The target is a DUF968 domain-containing protein from Dyadobacter.

Target sequence: MPRIKPKRITDAGFLHFLRSLPCLCSGRMGQVTAHHLLDTGLRGMGLKSPDRYAIPLDWKIHDALHRAGDETMFLAGYGITDAMDIADQFYECYLNNDHETPYDYIMRRFL

Starting nanobody, numbered sequentially along the chain: QVQLQESGGGLVQAGGSLRLSCAASGNTDSINIMGWYRQAPGKEREFVAGIQEGSTYYADSVKGRFTISRDNAKNTVYLQMNSLKPEDTAVYYCAAETYYGGFRYWGQGTQVTVSS

Predicted complex (target, then binder):
Amino acid sequence: MPRIKPKRITDAGFLHFLRSLPCLCSGRMGQVTAHHLLDTGLRGMGLKSPDRYAIPLDWKIHDALHRAGDETMFLAGYGITDAMDIADQFYECYLNNDHETPYDYIMRRFL
Amino acid sequence: QVQLQESGGGLVQAGGSLRLSCAASGNTDSINIMGWYRQAPGKEREFVAGIQEGSTYYADSVKGRFTISRDNAKNTVYLQMNSLKPEDTAVYYCAAETYYGGFRYWGQGTQVTVSS
């Protein structure tokens, strides 16, 4: 029997929540995308990146990341070496209706 | 694979309006973000406008004059350009980004020329 490949796991509510946060890299509000992480390891297994593995990046940062072509190195330049863990923690906060902890986490980077 | 086809470019007087369209075909379910870029002679390609699930994004130079919109039923994105200036003269490219693979697909471009 042929196997049916699993569909991408989606959560539009989480993506909407991310777009309401400051940019993780710049701290700017507004024009924030929900940037799906490229270096998740799931791509190497032929799987689409689930919505939970996304971070809030404003458009300027998002576009600069695409031009740089190396997500891991680009984020490391902003002091972000644990993007998957950040996405996991933000998703957990979202599921618990804790919108303040992700906001505070980002803003502490830019006081 | 995603294919993009722009249309609607042309010659227009300063202060005029023009509407660009970009029809997407192929694996359109994989498209996360669509947008418009432009390239004037001797300059680098620059961002103009983008759209993700109804959220819109604009370069500062076009805010208040340009409007991006998307018709999901037609897999088409539009750029309404009002109050056009000679500085808006460029080749306008449609772009699409997918949920994975890190690829940005490009259309062939459409020329917009704004005469003074």

Every structure and binding outcome here is a computed prediction, with nothing measured.

## Design 1

Q: What happens when the nanobody takes Y to A at position 58 and R to K at position 104?

A: The modelled interaction gets weaker, so the starting sequence remains the working design. Y58's backbone hydrogen-bonds to target Q31, while R104 forms a salt bridge with target D63 and rests against H66. Lysine keeps the charge but lacks arginine's flat tip. The variant cannot be placed reliably, and either replacement could be responsible.

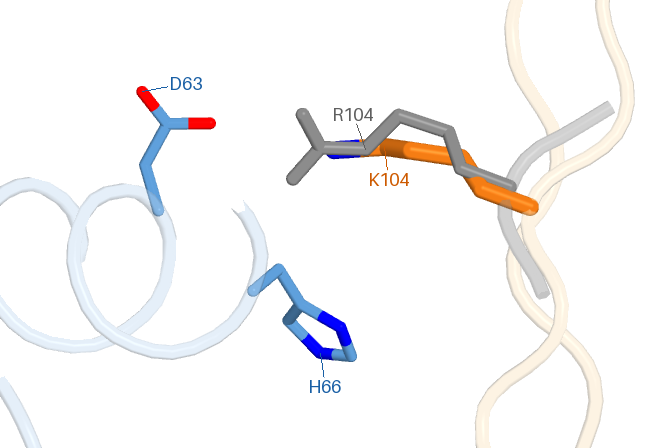
R to K at position 104 near D63 and H66, with the old side chain gray, the new one orange and target residues blue. Each close-up shows one of several predicted models, with close polar atoms joined by dashes; the text goes by what most predictions agree on, which may be fewer bonds.

## Design 2

Q: And Y to D at position 99, in CDR3?

A: It is predicted to be harmless, but with no gain it is set aside. Tyrosine lies against target R8 and H36, whereas aspartate touches K48. These basic surroundings may let a negative charge compensate for the missing ring.

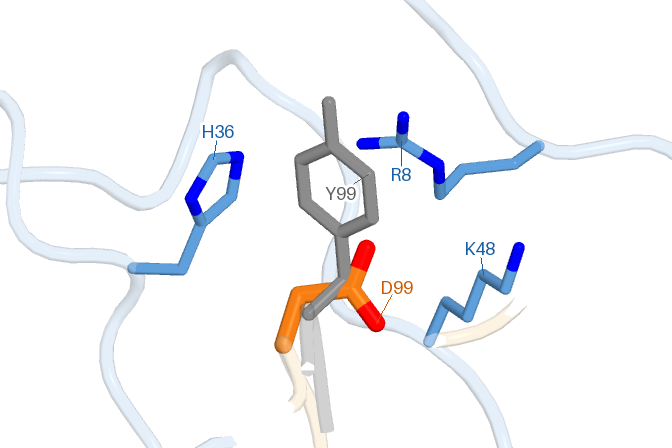
Y to D at position 99, with target R8, H36 and K48.

## Design 3

Q: How do Y to I at position 57 and Y to F at position 100 fare?

A: This design is far less likely to bind, by the model, and is dropped. Y57, in CDR2, covers target Q31, V32, T33 and W59 and hydrogen-bonds to V32's backbone, which isoleucine's side chain cannot do. Y100 leans on target K48. The new contacts are uncertain.

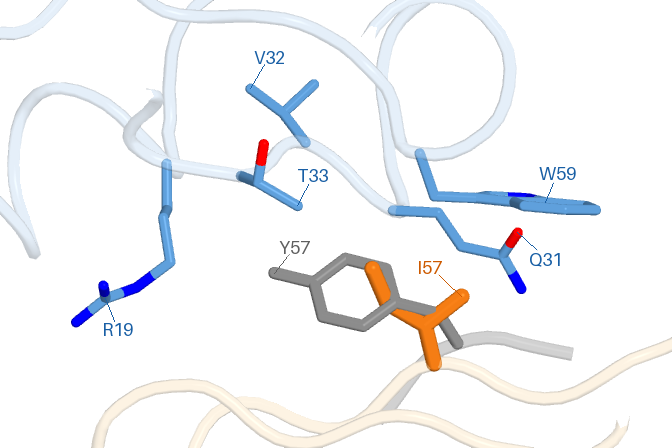
Y to I at position 57, with target Q31, V32, T33 and W59.

## Design 4

Q: What about E to G at position 53 and S to D at position 55?

A: The pair is predicted to diminish binding and is discarded. Glycine gives up E53's salt bridge with target R19, which S55 only grazes. Aspartate might substitute in principle, but no dependable pose shows it doing so.

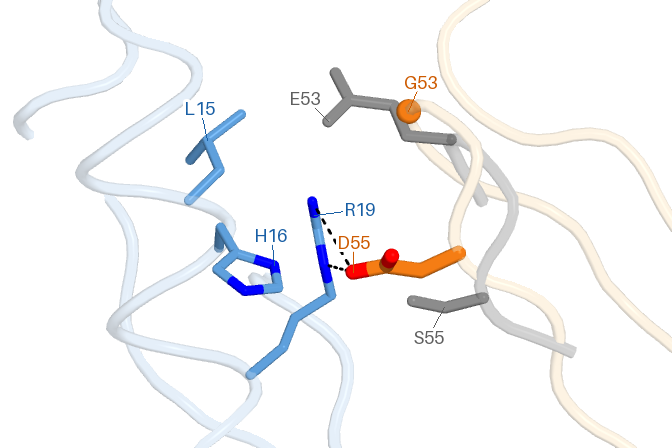
E to G at position 53 and S to D at position 55, with target L15, H16 and R19.

## Design 5

Q: What follows from I to Y at position 33 and Y to D at position 57?

A: The modelled interaction gets much weaker, and neither is kept. Both original residues touch target W59. A larger ring at 33 may crowd it, or a short, charged residue at 57 may cover it poorly; the pose is too uncertain to tell.

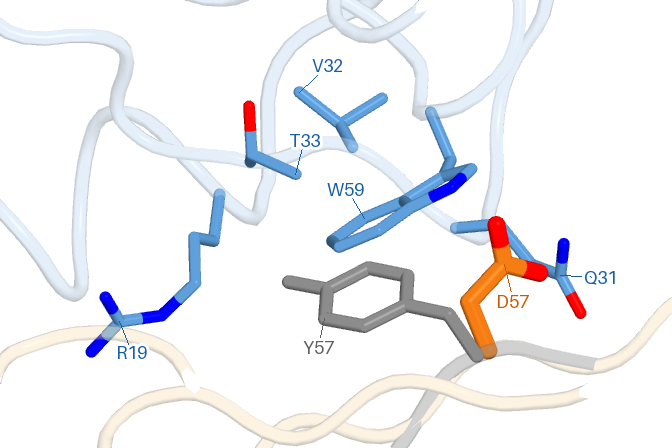
Y to D at position 57, overlaid on the earlier pose, with target Q31, V32, T33 and W59.

## Design 6

Q: What about Y to Q at position 57 with Y to D at position 100?

A: Predicted binding is about unchanged, and the working design stays. Glutamine preserves contact with target Q31 and W59 and the V32 backbone bond, which may explain the tolerance. D100 leaves target K48 and just brushes S49. Elsewhere, binder N32 gains a hydrogen bond to target H36, while E53 loses its salt bridge.

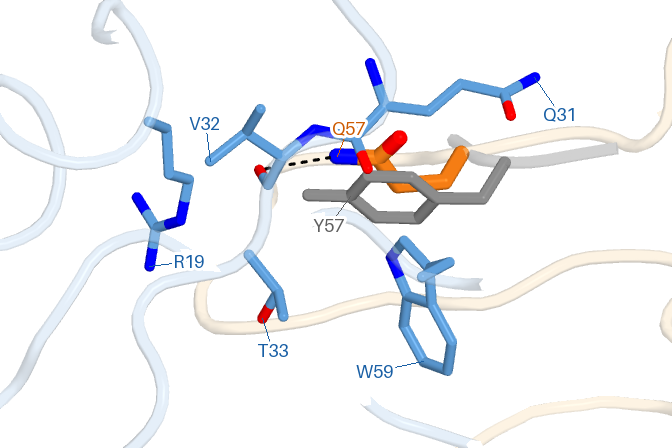
Y to Q at position 57, with target Q31, V32, T33 and W59.

## Design 7

Q: How do N to Y at position 32 and R to S at position 104 do?

A: They are predicted to be harmful together and are left behind. Tyrosine adds bulk where N32 skims target H36, and serine cannot replace R104's salt bridge to target D63. Without a trustworthy pose, the cause stays open.

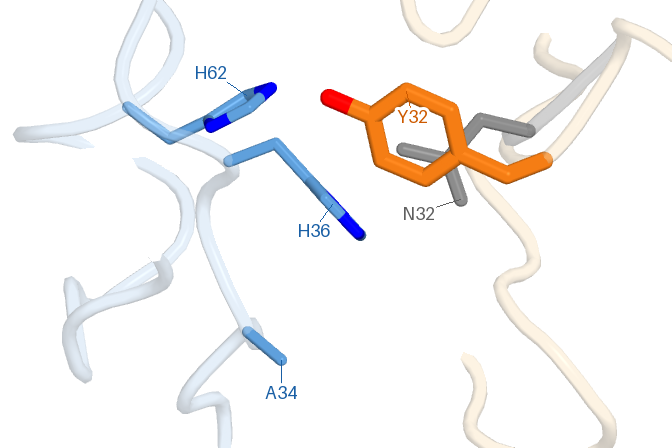
N to Y at position 32, with target A34, H36 and H62.

## Design 8

Q: What comes of S to D at position 30 and Y to F at position 99?

A: The modelled interaction gets stronger, and this becomes the working design. S30, in CDR1, has no stable contact, but D30 forms a salt bridge with target K48. F99 retains target R8 and H36, adds K48, and bonds backbone to backbone with S49. Charge pairing and ring contact may both contribute.

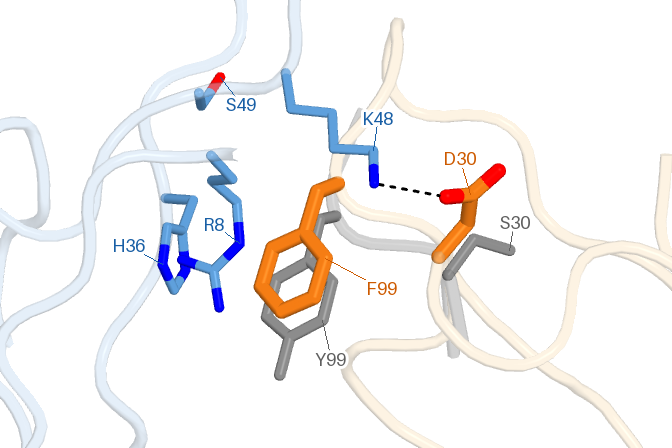
S to D at position 30 and Y to F at position 99, with target R8, H36, K48 and S49.

## Design 9

Q: What does G to S at position 101 do?

A: It is predicted to be harmless, though no improvement, so glycine stays. Either residue makes only glancing contact with target R43.

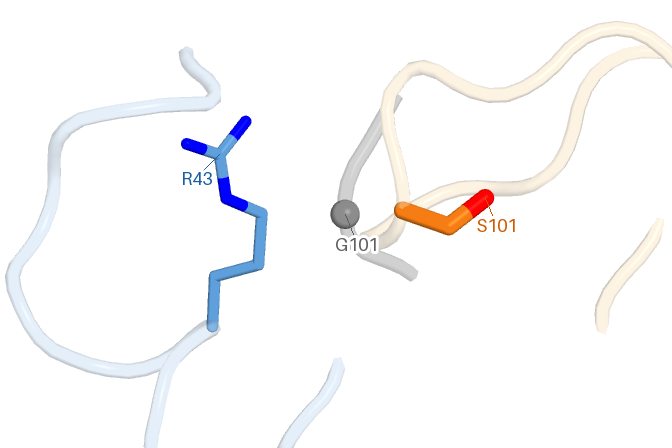
G to S at position 101, with target R43.

## Design 10

Q: And E to Q at position 53 with E to H at position 97?

A: The pair is predicted to diminish binding sharply and is rejected. E53 pairs with target R19, and E97 hydrogen-bonds to target H62 and H66. Removing both negative charges plausibly costs attraction, though the variant's position is unresolved.

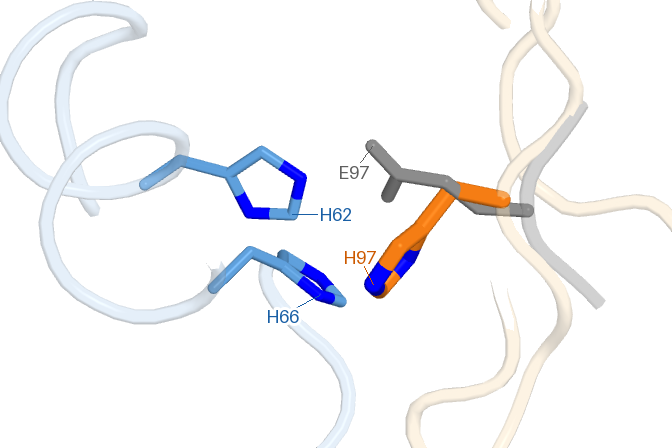
E to H at position 97, overlaid on the earlier pose, with target H62 and H66.

## Design 11

Q: What does Y to L at position 57 do alone?

A: The nanobody is far less likely to bind, by the model, so tyrosine stays. No reliable pose emerges, but leucine's side chain cannot hydrogen-bond to target V32. Taken with the isoleucine, aspartate and glutamine designs, this suggests a need for a long, neutral side chain with a polar tip.

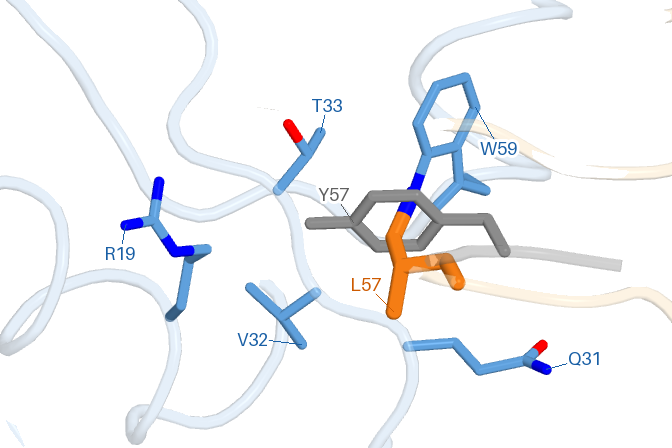
Y to L at position 57, with target Q31, V32, T33 and W59.

## Design 12

Q: What about I to H at position 33?

A: This replacement is predicted to be helpful and joins the working design. Isoleucine touches target W59 and H62; histidine keeps W59 and adds a hydrogen bond to target T33, as does binder Q52. A compact polar ring seems to suit this partly polar spot.

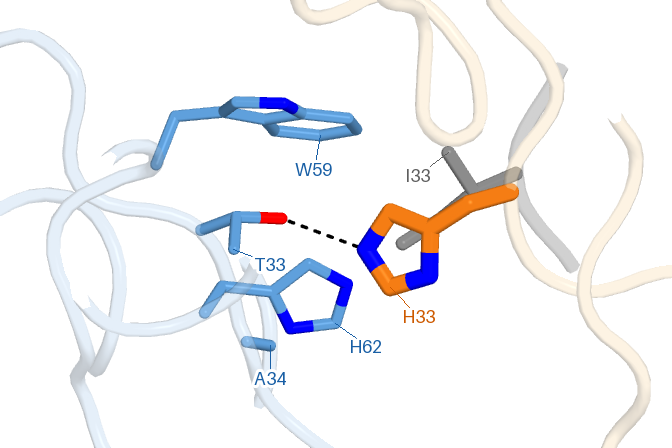
I to H at position 33, with target T33, A34, W59 and H62.

## Design 13

Q: How do F to L at position 99 and R to G at position 104 fare?

A: The modelled interaction gets much weaker, and both are dropped. Leucine still touches target R8, H36 and K48 but loses the backbone bonding to S49. Glycine abandons target D63 and H66. Either loss could matter.

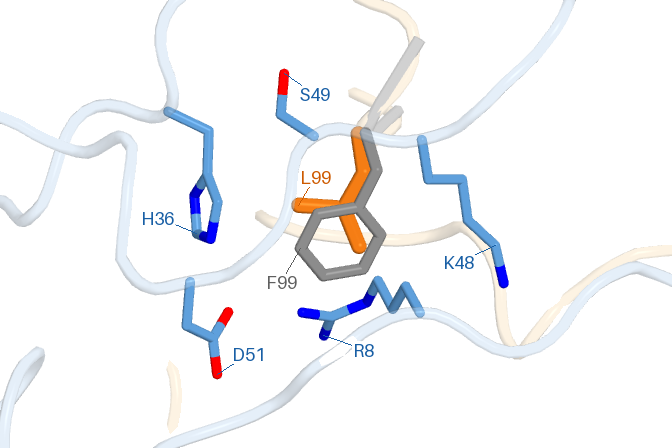
F to L at position 99, with target R8, H36, K48 and S49.

## Design 14

Q: And Q to D at position 52 with F to Q at position 99?

A: They are predicted to be very harmful and are not retained. D52 turns a hydrogen bond with target R19 into a salt bridge but loses A34, and binder E53's bridge to R19 disappears, so the charge pairing merely moves. Q99 keeps target H36 and a bond to S49 but gives up R8 and K48.

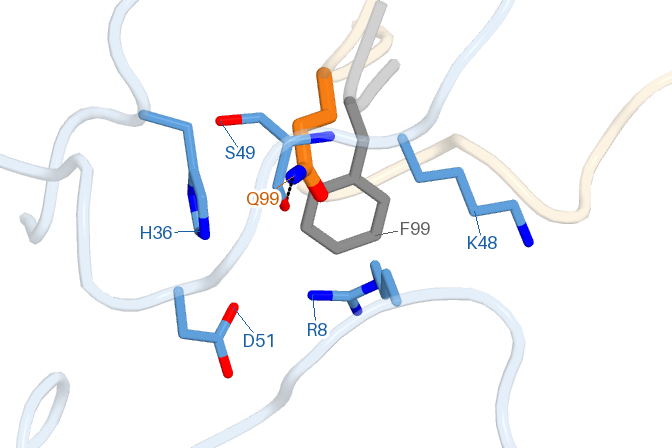
F to Q at position 99, with target R8, H36, K48 and S49.

## Design 15

Q: What follows from N to D at position 32 and F to P at position 103?

A: Together they are predicted to boost binding greatly, and both enter the working design. D32 keeps the hydrogen bond to target H36 and nestles against it. Binder H33 gains contact with target H62, while framework Y37 lets go of D63. Neither residue at 103 steadily touches the target. Proline may stiffen CDR3, but the contacts leave so large a gain unexplained.

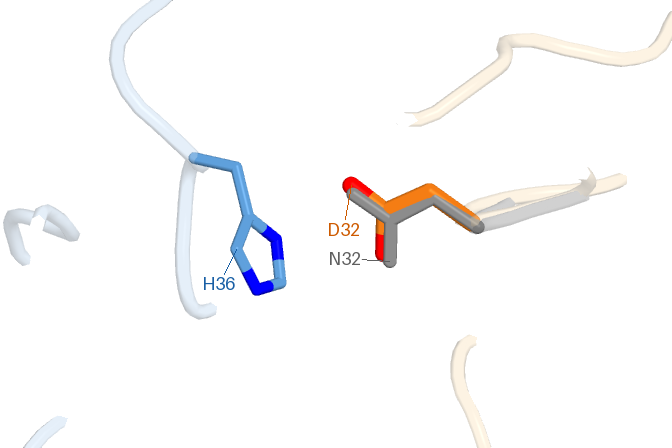
N to D at position 32, with target H36.

## Design 16

Q: What about D to Y at both positions 29 and 30?

A: The design is far less likely to bind, by the model, and is set aside. D29 grazes target K48 and D30 forms a salt bridge with it. Both tyrosines touch that lysine, but the bridge goes, as does F99's backbone-to-backbone bond with target S49. Bulk appears a poor substitute for charge here.

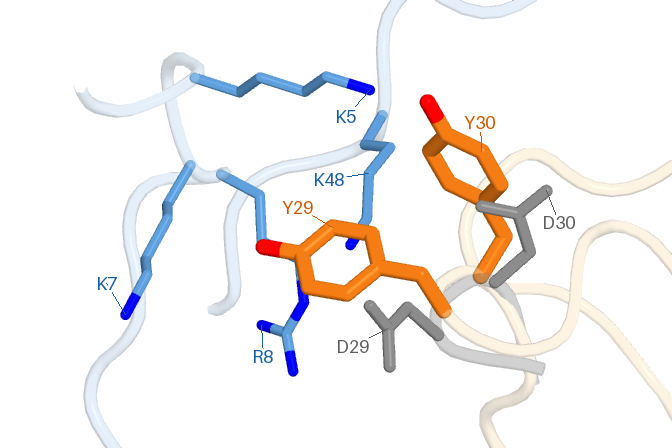
D to Y at positions 29 and 30, with target K5, K7, R8 and K48.

## Design 17

Q: What comes of D to G at position 29 and F to E at position 99?

A: The modelled interaction gets much weaker, so the working design stands. G29 adds a backbone hydrogen bond to target K48, and E99 forms a salt bridge with R8 but loses H36 and S49. Since aspartate at 99 is tolerated in design 2, negative charge there is not a sufficient explanation.

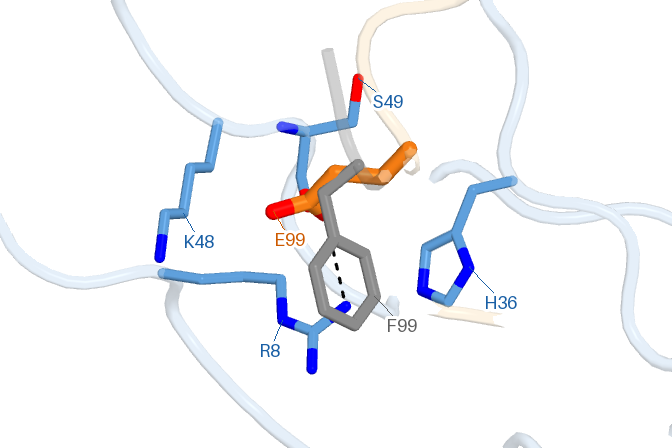
F to E at position 99, with target R8, H36, K48 and S49.

## The overall result

Design 15 is the best, and is far more likely to bind than the start, by the model. It carries D30, D32, H33, F99 and P103.

Final sequence: QVQLQESGGGLVQAGGSLRLSCAASGNTDDIDHMGWYRQAPGKEREFVAGIQEGSTYYADSVKGRFTISRDNAKNTVYLQMNSLKPEDTAVYYCAAETFYGGPRYWGQGTQVTVSS

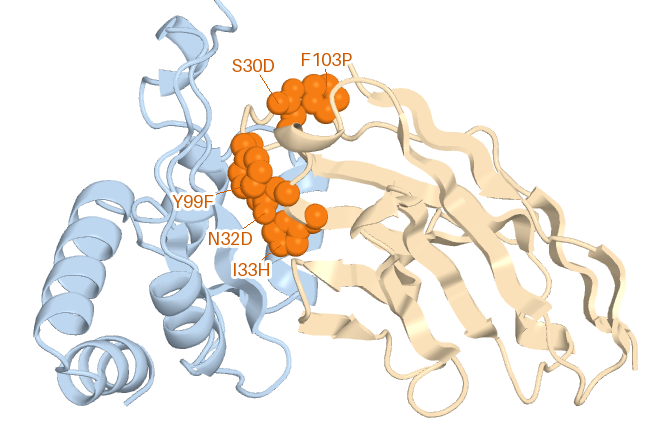
The final complex, target pale blue and binder pale orange, with changed side chains as orange spheres.

## What this target wants

The predictions favor acidic binder residues facing the target's lysine, arginine and histidines: D30 at K48, D32 at H36, E53 at R19, and E97 at H62 and H66. Binder R104 supplies the opposite charge for target D63.

Around target Q31 to A34 and W59, they favor side chains that both pack and hydrogen-bond: H33, Q52 and Y57, with F47 adding contact to W59. The best design also has F99 against target R8, H36 and K48, Y100 alongside, and proline at 103.

The clearest thing to avoid is a purely aliphatic residue at 57. With less certainty, because the replacements come in pairs, the predictions also disfavor tyrosines at 29 and 30, removing the acids at 53 and 97, replacing R104, and exchanging F99 for leucine, glutamine or glutamate.